Our target was a BssS family protein from Alcaligenaceae: MDEKIPIFPVTAWTVGPVPRLGFAVMKFDFIASPKQKIEEASEGPNFALTATQLRDLIQQMREALDVLESTDDSATDENRDP

Our starting binder was an antibody Fv: VH: QVQLVQSGAEVKKPGSSVKVSCKASGGSIRKLRISWVRQAPGQGLEWMGWILQVRDRTNYAQKFQGRVIITADESSNTAYMELNSLKSEDTAVYYCAKQKAIITYSKKPLLSYVLDIWGQGTMVTVSS VL: DIVLTQTPLSLPVSLGDQASISCRSSQSLQDGNGNSLLHWYLQKPGQSPKLLIYKASNRFSGVPDRFSGSGSGTDFTLKISRVEAEDLGVYFCSQSLSTSPFTFGAGTKLELK

Here is the predicted structure of the unmutated complex.
Amino acid sequence: MDEKIPIFPVTAWTVGPVPRLGFAVMKFDFIASPKQKIEEASEGPNFALTATQLRDLIQQMREALDVLESTDDSATDENRDP
Amino acid sequence: QVQLVQSGAEVKKPGSSVKVSCKASGGSIRKLRISWVRQAPGQGLEWMGWILQVRDRTNYAQKFQGRVIITADESSNTAYMELNSLKSEDTAVYYCAKQKAIITYSKKPLLSYVLDIWGQGTMVTVSS
Amino acid sequence: DIVLTQTPLSLPVSLGDQASISCRSSQSLQDGNGNSLLHWYLQKPGQSPKLLIYKASNRFSGVPDRFSGSGSGTDFTLKISRVEAEDLGVYFCSQSLSTSPFTFGAGTKLELK
């Protein structure tokens, strides 16, 4: 069953500052279709982010990672199953 | 399901410290985000802070910054809240509670949190 | 901090009455998708609080359908269609638009006349 929202796996990224211009540049490489091999990954555009945008993005990425690495609604009784 | 059981009531003198424990069962304390909330007699709820041990992250409400220390011990599956320099206005029931993420999935996913599982509460009385 | 203002602070009722409790936020609680990130808790006498409603209008698991939530943005209402004895206690609204700080309304005590 296909999802309605397209999701593209990321295979690589670059992130680097351009201090003279006041931006960070960010790019993702990704799989755009199920028949692409990893070595054929698509190259995404170079995005420029201000320091304020980058700070906000880092905070949101941290919050997402916190959820991904925590237990959400599930419980395991570690003291009951040896 | 996750359950949270807290240590018993305590009576303390002004200027001392208290450390309340919150033992988890049905889940690992290391992977649970645990909040601490207090309630003075006849008053409302006041959030104090949270811990997420697996991420080595803590967050404290501004009011308690510098007086509260929240920790967790994976080996005993227990979270702790320590409140220092106690005053009479710190007399309250102290709760631990598990956070549950509420995620809105769309073009702009967003996070919110609720407290879905609560400990039974620990009465801390501060009197001279 | 986001301030939540509940009214009334005390709500005397008879069993079987409809009850209505308001919560007003100092800032909009809508996300970018139109969801309102306002939650409700009930604390029965002698018990810890329990989650009742999340995202303004969604009943948490096991909550009877006589409880309904409504509102968006800054103004929210919790209604109980027919108050039962087990519904007595203090109702708190809460928000956590950011992971910190959580804030709560002062509470509305639902009590018998």

The site was an acidic helical stretch from R62 to E69, the loop following it out to D77, and I5 near the N-terminus. I'll mark antibody residues HC or LC, for heavy or light chain, numbered sequentially along each; unmarked residues are the target's. Every structure and outcome here was computed, and none was measured. Each design was compared with the best so far, which I'll call the reference.

## Design 1: HC 55

We began with R to E at HC position 55, in CDR-H2. The arginine had rested against L65 and formed salt bridges with D66 and E69. Against the target, this variant was predicted to perform worse than the reference. It gave no reliable pose, but an acid facing those acids probably met repulsion.

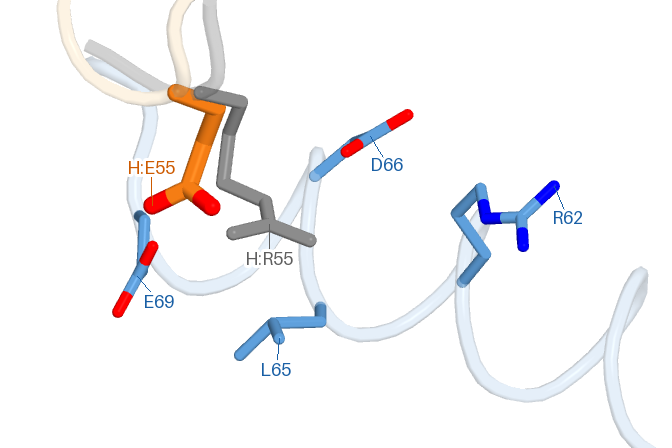
R to E at HC position 55, overlaid on the earlier pose, with the old side chain gray, the new one orange and target R62, L65, D66 and E69 blue. These views use one predicted model apiece and draw its polar contacts as dashes; the discussion ignores those that don't recur across predictions.

## Design 2: HC 32 and 57

Next came L to N at HC position 32, which had touched T71, and R to E at HC position 57, which had bridged to D66 while lying against R62. Predicted affinity went down sharply. No trustworthy pose emerged. I suspect the charge reversal beside D66, though the swaps weren't tested separately.

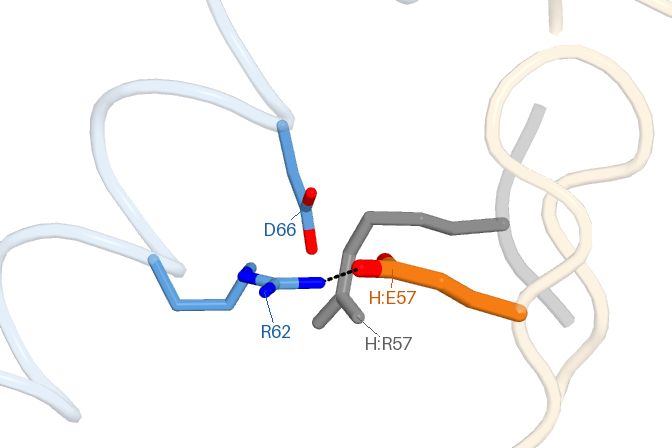
R to E at HC position 57, with target R62 and D66.

## Design 3: HC 111

In CDR-H3, the swap was L to F at HC position 111, where leucine had leaned on E63 and V67. If I had to sum up the prediction in a word, it'd be better. Phenylalanine kept those contacts and reached A64, presumably covering more of the helix. This became the reference.

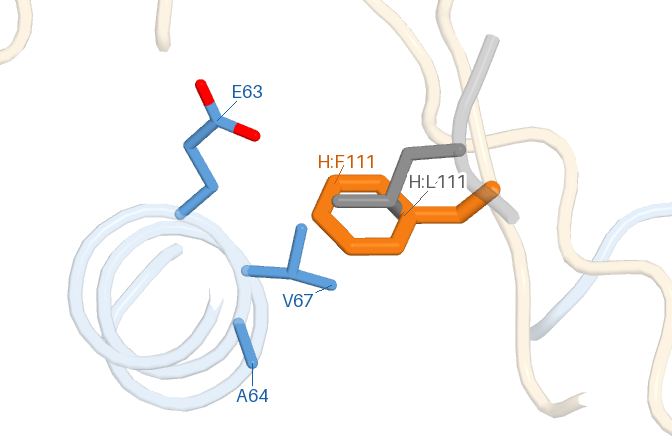
L to F at HC position 111, the old binder overlaid on the new pose, with target E63, A64 and V67.

## Design 4: HC 104 and 113

This design paired T to S at HC position 104, which had no steady contact, with Y to W at HC position 113, which had sat against V67. Relative to the reference, modelled binding improved, and both swaps were kept.

The serine only grazed D77. The tryptophan covered D66 and V67 and hydrogen-bonded to E63, as its broad ring and NH allow. Salt bridges also appeared from HC R33 and HC R57 to E63, and from HC K98 to D73. Tryptophan looked the likelier contributor, but the gain belonged to the pair.

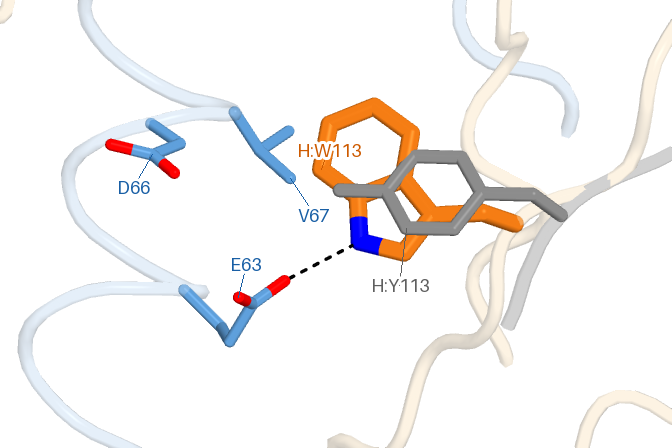
Y to W at HC position 113, with target E63, D66 and V67.

## Design 5: HC 111 and LC 35

Here we had F to V at HC position 111, which had covered E63, A64 and V67, and N to S at LC position 35, which had brushed D77. Following these swaps, the antibody was predicted to bind more weakly. Serine still brushed D77, but valine missed A64, and HC R57 lost its bridge to E63. Valine may have been too short.

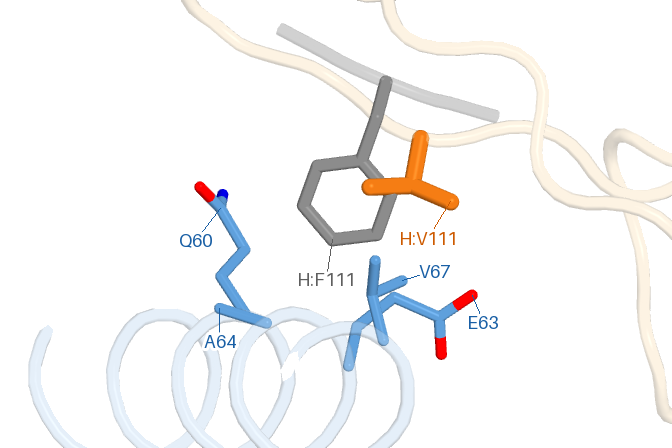
F to V at HC position 111, with target Q60, E63, A64 and V67.

## Design 6: HC 103 and 104

I to V at HC position 103 came with S to N at HC position 104. The isoleucine had touched S74 and made backbone hydrogen bonds with A75 and D77; the serine had grazed D77. The computed hold on the target was about unchanged, so the reference stayed. Valine merely skimmed V67 and asparagine found no steady partner, so the contacts didn't explain the tie.

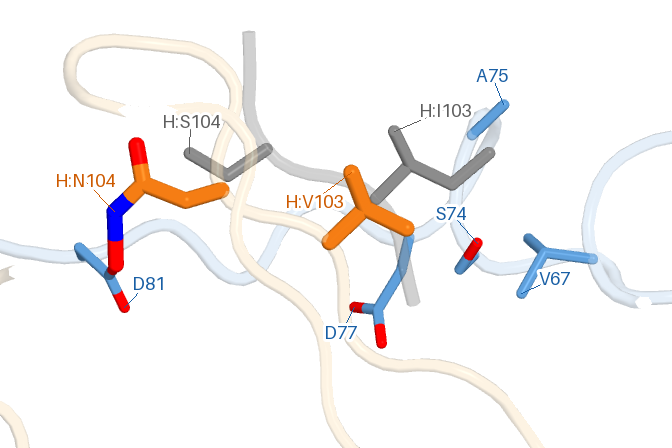
I to V at HC position 103 and S to N at HC position 104, with target V67, S74, A75, D77 and D81.

## Design 7: HC 102

Next door was I to V at HC position 102, which had lightly touched A75 and D77. In the prediction, this variant performed on par with the reference and wasn't kept. Valine still grazed A75, suggesting the missing methyl group had done little.

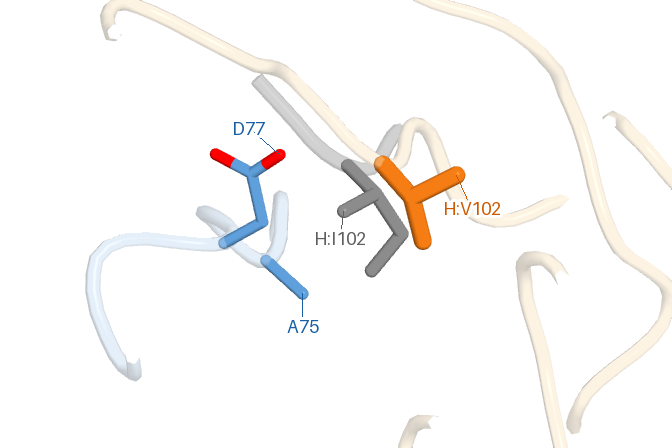
I to V at HC position 102, with target A75 and D77.

## Design 8: HC 109

Then came P to I at HC position 109, where proline had only just reached the target's I5. Predicted affinity went up. Isoleucine settled against I5, plausibly making a fuller hydrophobic contact, and this design became the reference.

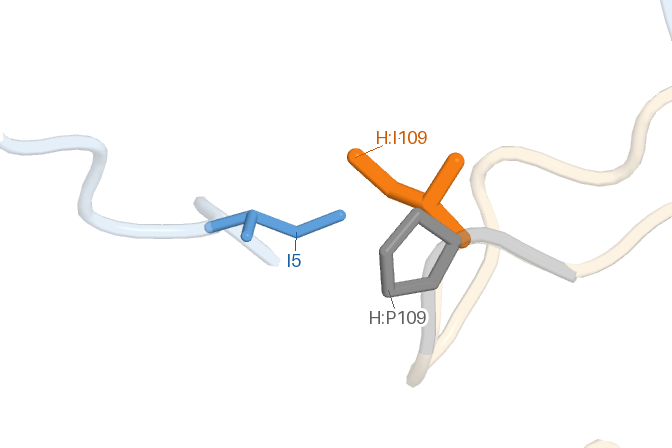
P to I at HC position 109, with target I5.

## Design 9: HC 54 and 111

This one combined V to I at HC position 54, which had rested on E69, with F to L at HC position 111, which had spanned E63, A64 and V67. In a word, the prediction was worse. Isoleucine hardly met E69, leucine lost A64, and HC W113 came off D66. That fitted the earlier preference for phenylalanine, though either swap could have contributed.

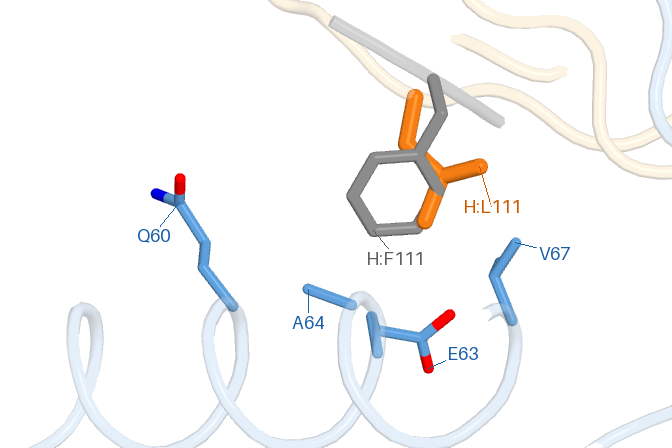
F to L at HC position 111, with target Q60, E63, A64 and V67.

## Design 10: HC 101

The swap was A to T at HC position 101. Alanine had nestled against V67, its backbone bonded to that of A75. Compared with the reference, predicted binding deteriorated. Threonine kept both contacts and added S74, but HC R33, HC R57 and HC W113 lost their polar links to E63. The extra bulk may have nudged the antibody out of alignment with the helix.

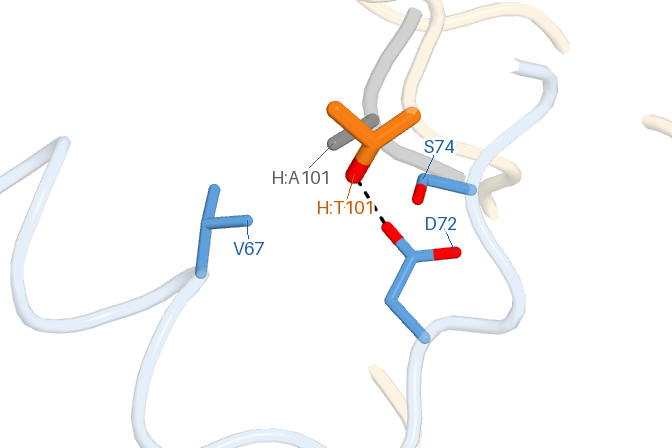
A to T at HC position 101, with target V67, D72 and S74.

## Design 11: HC 111

F to Y at HC position 111 added a hydroxyl to the ring lying on E63, A64 and V67. After this swap, the antibody was expected to bind more weakly. Tyrosine kept those partners, but contacts with S70, A75 and T76 were lost elsewhere. Perhaps accommodating the hydroxyl disturbed the fit; the local contacts didn't explain it.

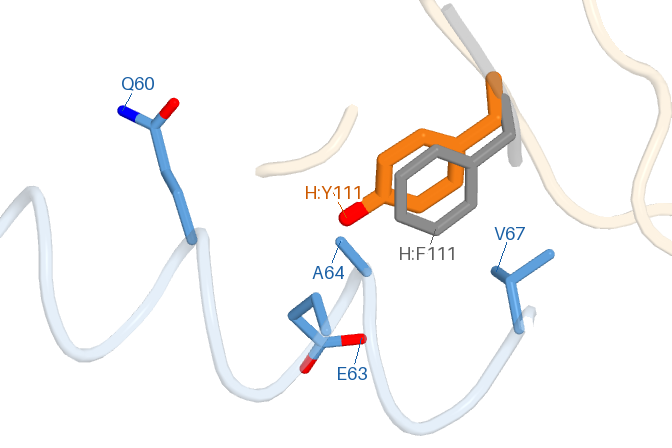
F to Y at HC position 111, with target Q60, E63, A64 and V67.

## Design 12: HC 106 and 113

S to Y at HC position 106, which had grazed I5, accompanied W to Y at HC position 113, which had bonded to E63 and covered D66 and V67. With these swaps, the modelled hold loosened. The pose shifted, HC Y106 skimmed I5 and D81, and HC Y113 kept only V67. The salt bridges to E63 vanished too, suggesting that tryptophan had supported them.

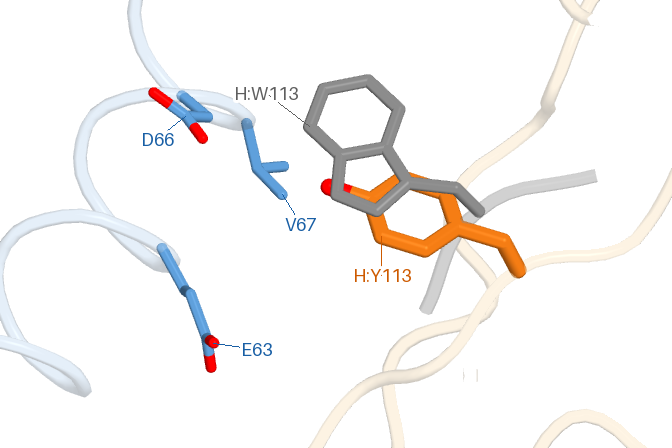
W to Y at HC position 113, with target E63, D66 and V67.

## Design 13: HC 104 and 113

W to Y at HC position 113 again replaced the ring on E63, D66 and V67, now alongside S to K at HC position 104, whose serine by then hydrogen-bonded to D77. This variant was predicted to perform far worse than the reference. Tyrosine touched V67 and bonded to the backbone of E63, but the E63 salt bridges again disappeared. Lysine lay against D77 without a hydrogen bond or salt bridge, which may have compounded the loss.

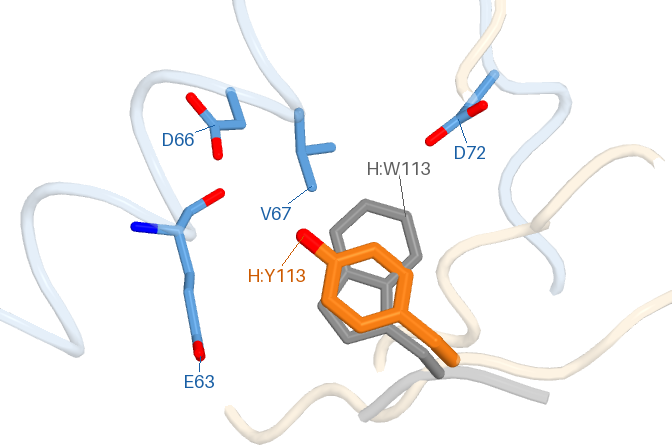
W to Y at HC position 113, with target E63, D66, V67 and D72.

## Design 14: HC 55 and 105

Next were R to H at HC position 55, which had bridged to D66 and E69, and Y to N at HC position 105, which had leaned on T76. Predicted affinity fell steeply. Histidine offered hydrogen bonds in place of salt bridges, while asparagine only brushed I5, D77 and E78. Losing the positive charge was a plausible cause, consistent with design 1, though it wasn't isolated here.

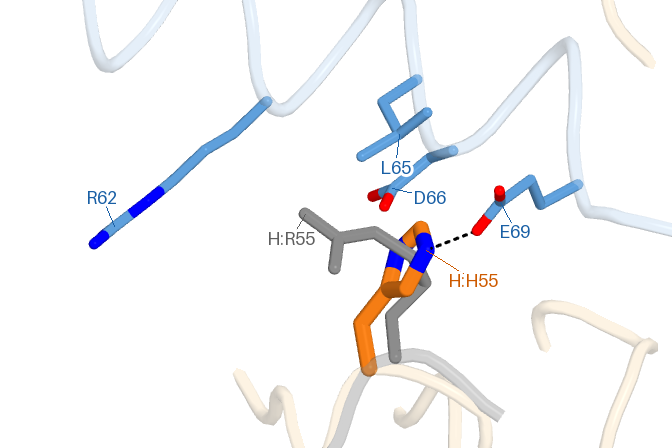
R to H at HC position 55, with target R62, L65, D66 and E69.

## Design 15: HC 50

W to I at HC position 50 replaced a ring in glancing contact with E63 and D66. My one word for this prediction would be worse. Isoleucine made no steady contact, and HC R57 left R62. Those changes explained little, though the tryptophan may have braced its neighbours.

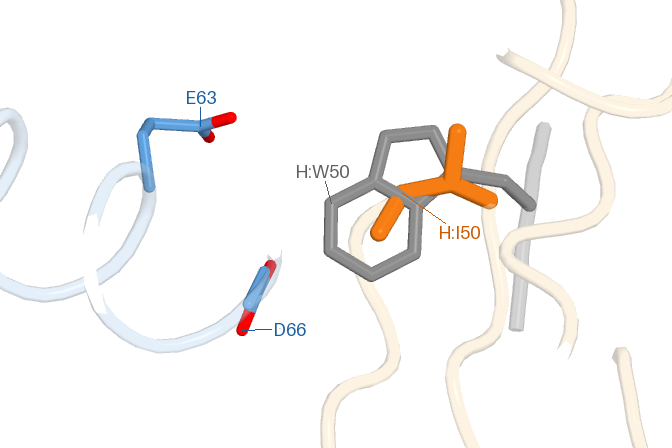
W to I at HC position 50, with target E63 and D66.

## Design 16: HC 105

The swap here was Y to R at HC position 105, where tyrosine had rested on T76. Relative to the reference, computed binding stayed about the same, and the swap wasn't kept. Arginine lay against D77 but also near R80, so attraction and repulsion may have cancelled.

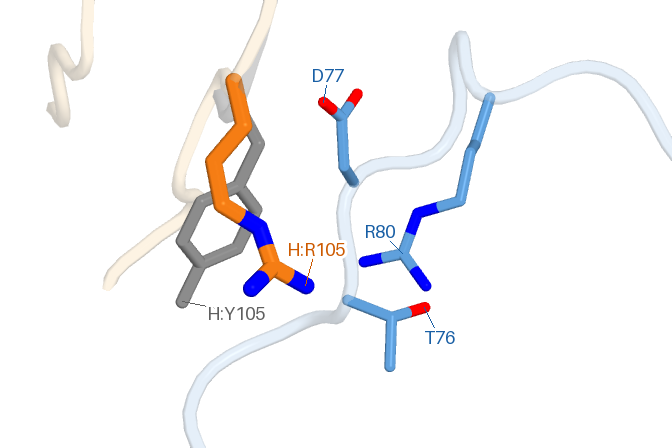
Y to R at HC position 105, with target T76, D77 and R80.

## Design 17: HC 101

A to K at HC position 101 replaced the alanine that touched V67 and bonded to the backbone of A75. Following this swap, the antibody was predicted to bind far more weakly. Lysine contacted V67 and S74 and bonded to the backbones of V67 and T71, but the A75 bond went, and HC W113 lost E63 and D66. As with threonine, crowding seemed likely.

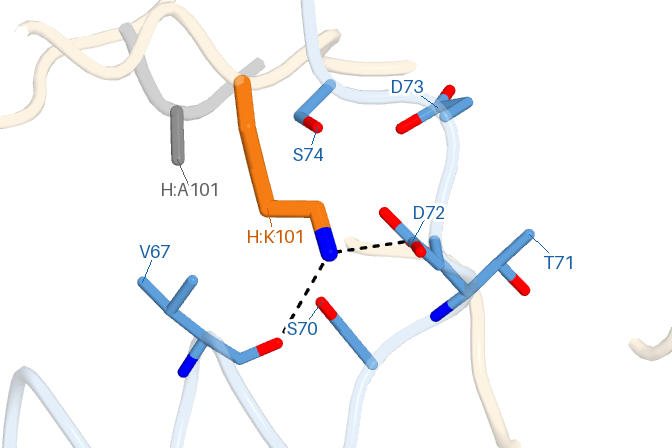
A to K at HC position 101, with target V67, S70, T71, D72, D73 and S74.

## What the predictions favored

The best overall was design 8: VH: QVQLVQSGAEVKKPGSSVKVSCKASGGSIRKLRISWVRQAPGQGLEWMGWILQVRDRTNYAQKFQGRVIITADESSNTAYMELNSLKSEDTAVYYCAKQKAIISYSKKILFSWVLDIWGQGTMVTVSS VL: DIVLTQTPLSLPVSLGDQASISCRSSQSLQDGNGNSLLHWYLQKPGQSPKLLIYKASNRFSGVPDRFSGSGSGTDFTLKISRVEAEDLGVYFCSQSLSTSPFTFGAGTKLELK

It carried T to S at position 104, P to I at position 109, L to F at position 111 and Y to W at position 113, all in the HC's CDR-H3. Its predicted binding was far better than the starting antibody's, with moderate confidence in the modelled interface.

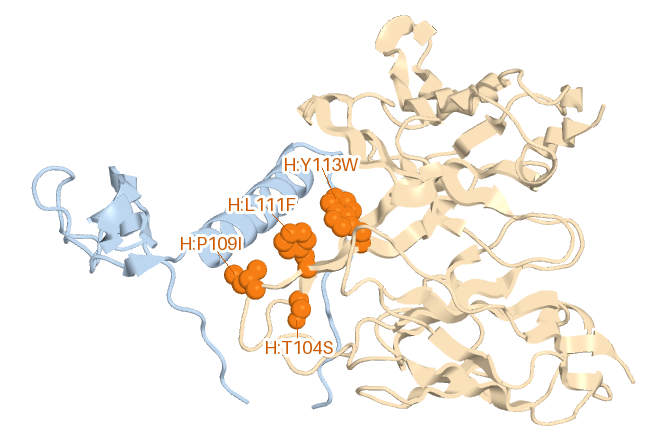
The final complex, with the target pale blue, the binder pale orange and side chains that differ from the start as orange spheres.

So what did this target want? The predictions favored positive charge facing the helix's E63, D66 and E69, supplied by HC R33, HC R55 and HC R57, with the most direct evidence at HC 55. Around V67, they favored phenylalanine at HC 111 and, judging from paired swaps, tryptophan at HC 113. Hydrophobic isoleucine at HC 109 suited I5. The target's loop was held largely through backbone bonds, and HC 102 to 105 tolerated several swaps.

The predictions argued against acids facing the helix, smaller side chains or a hydroxyl at HC 111, and trimming HC W50. They also favored keeping HC 101 small, because larger residues there gained contacts of their own while their neighbours lost hold of the helix.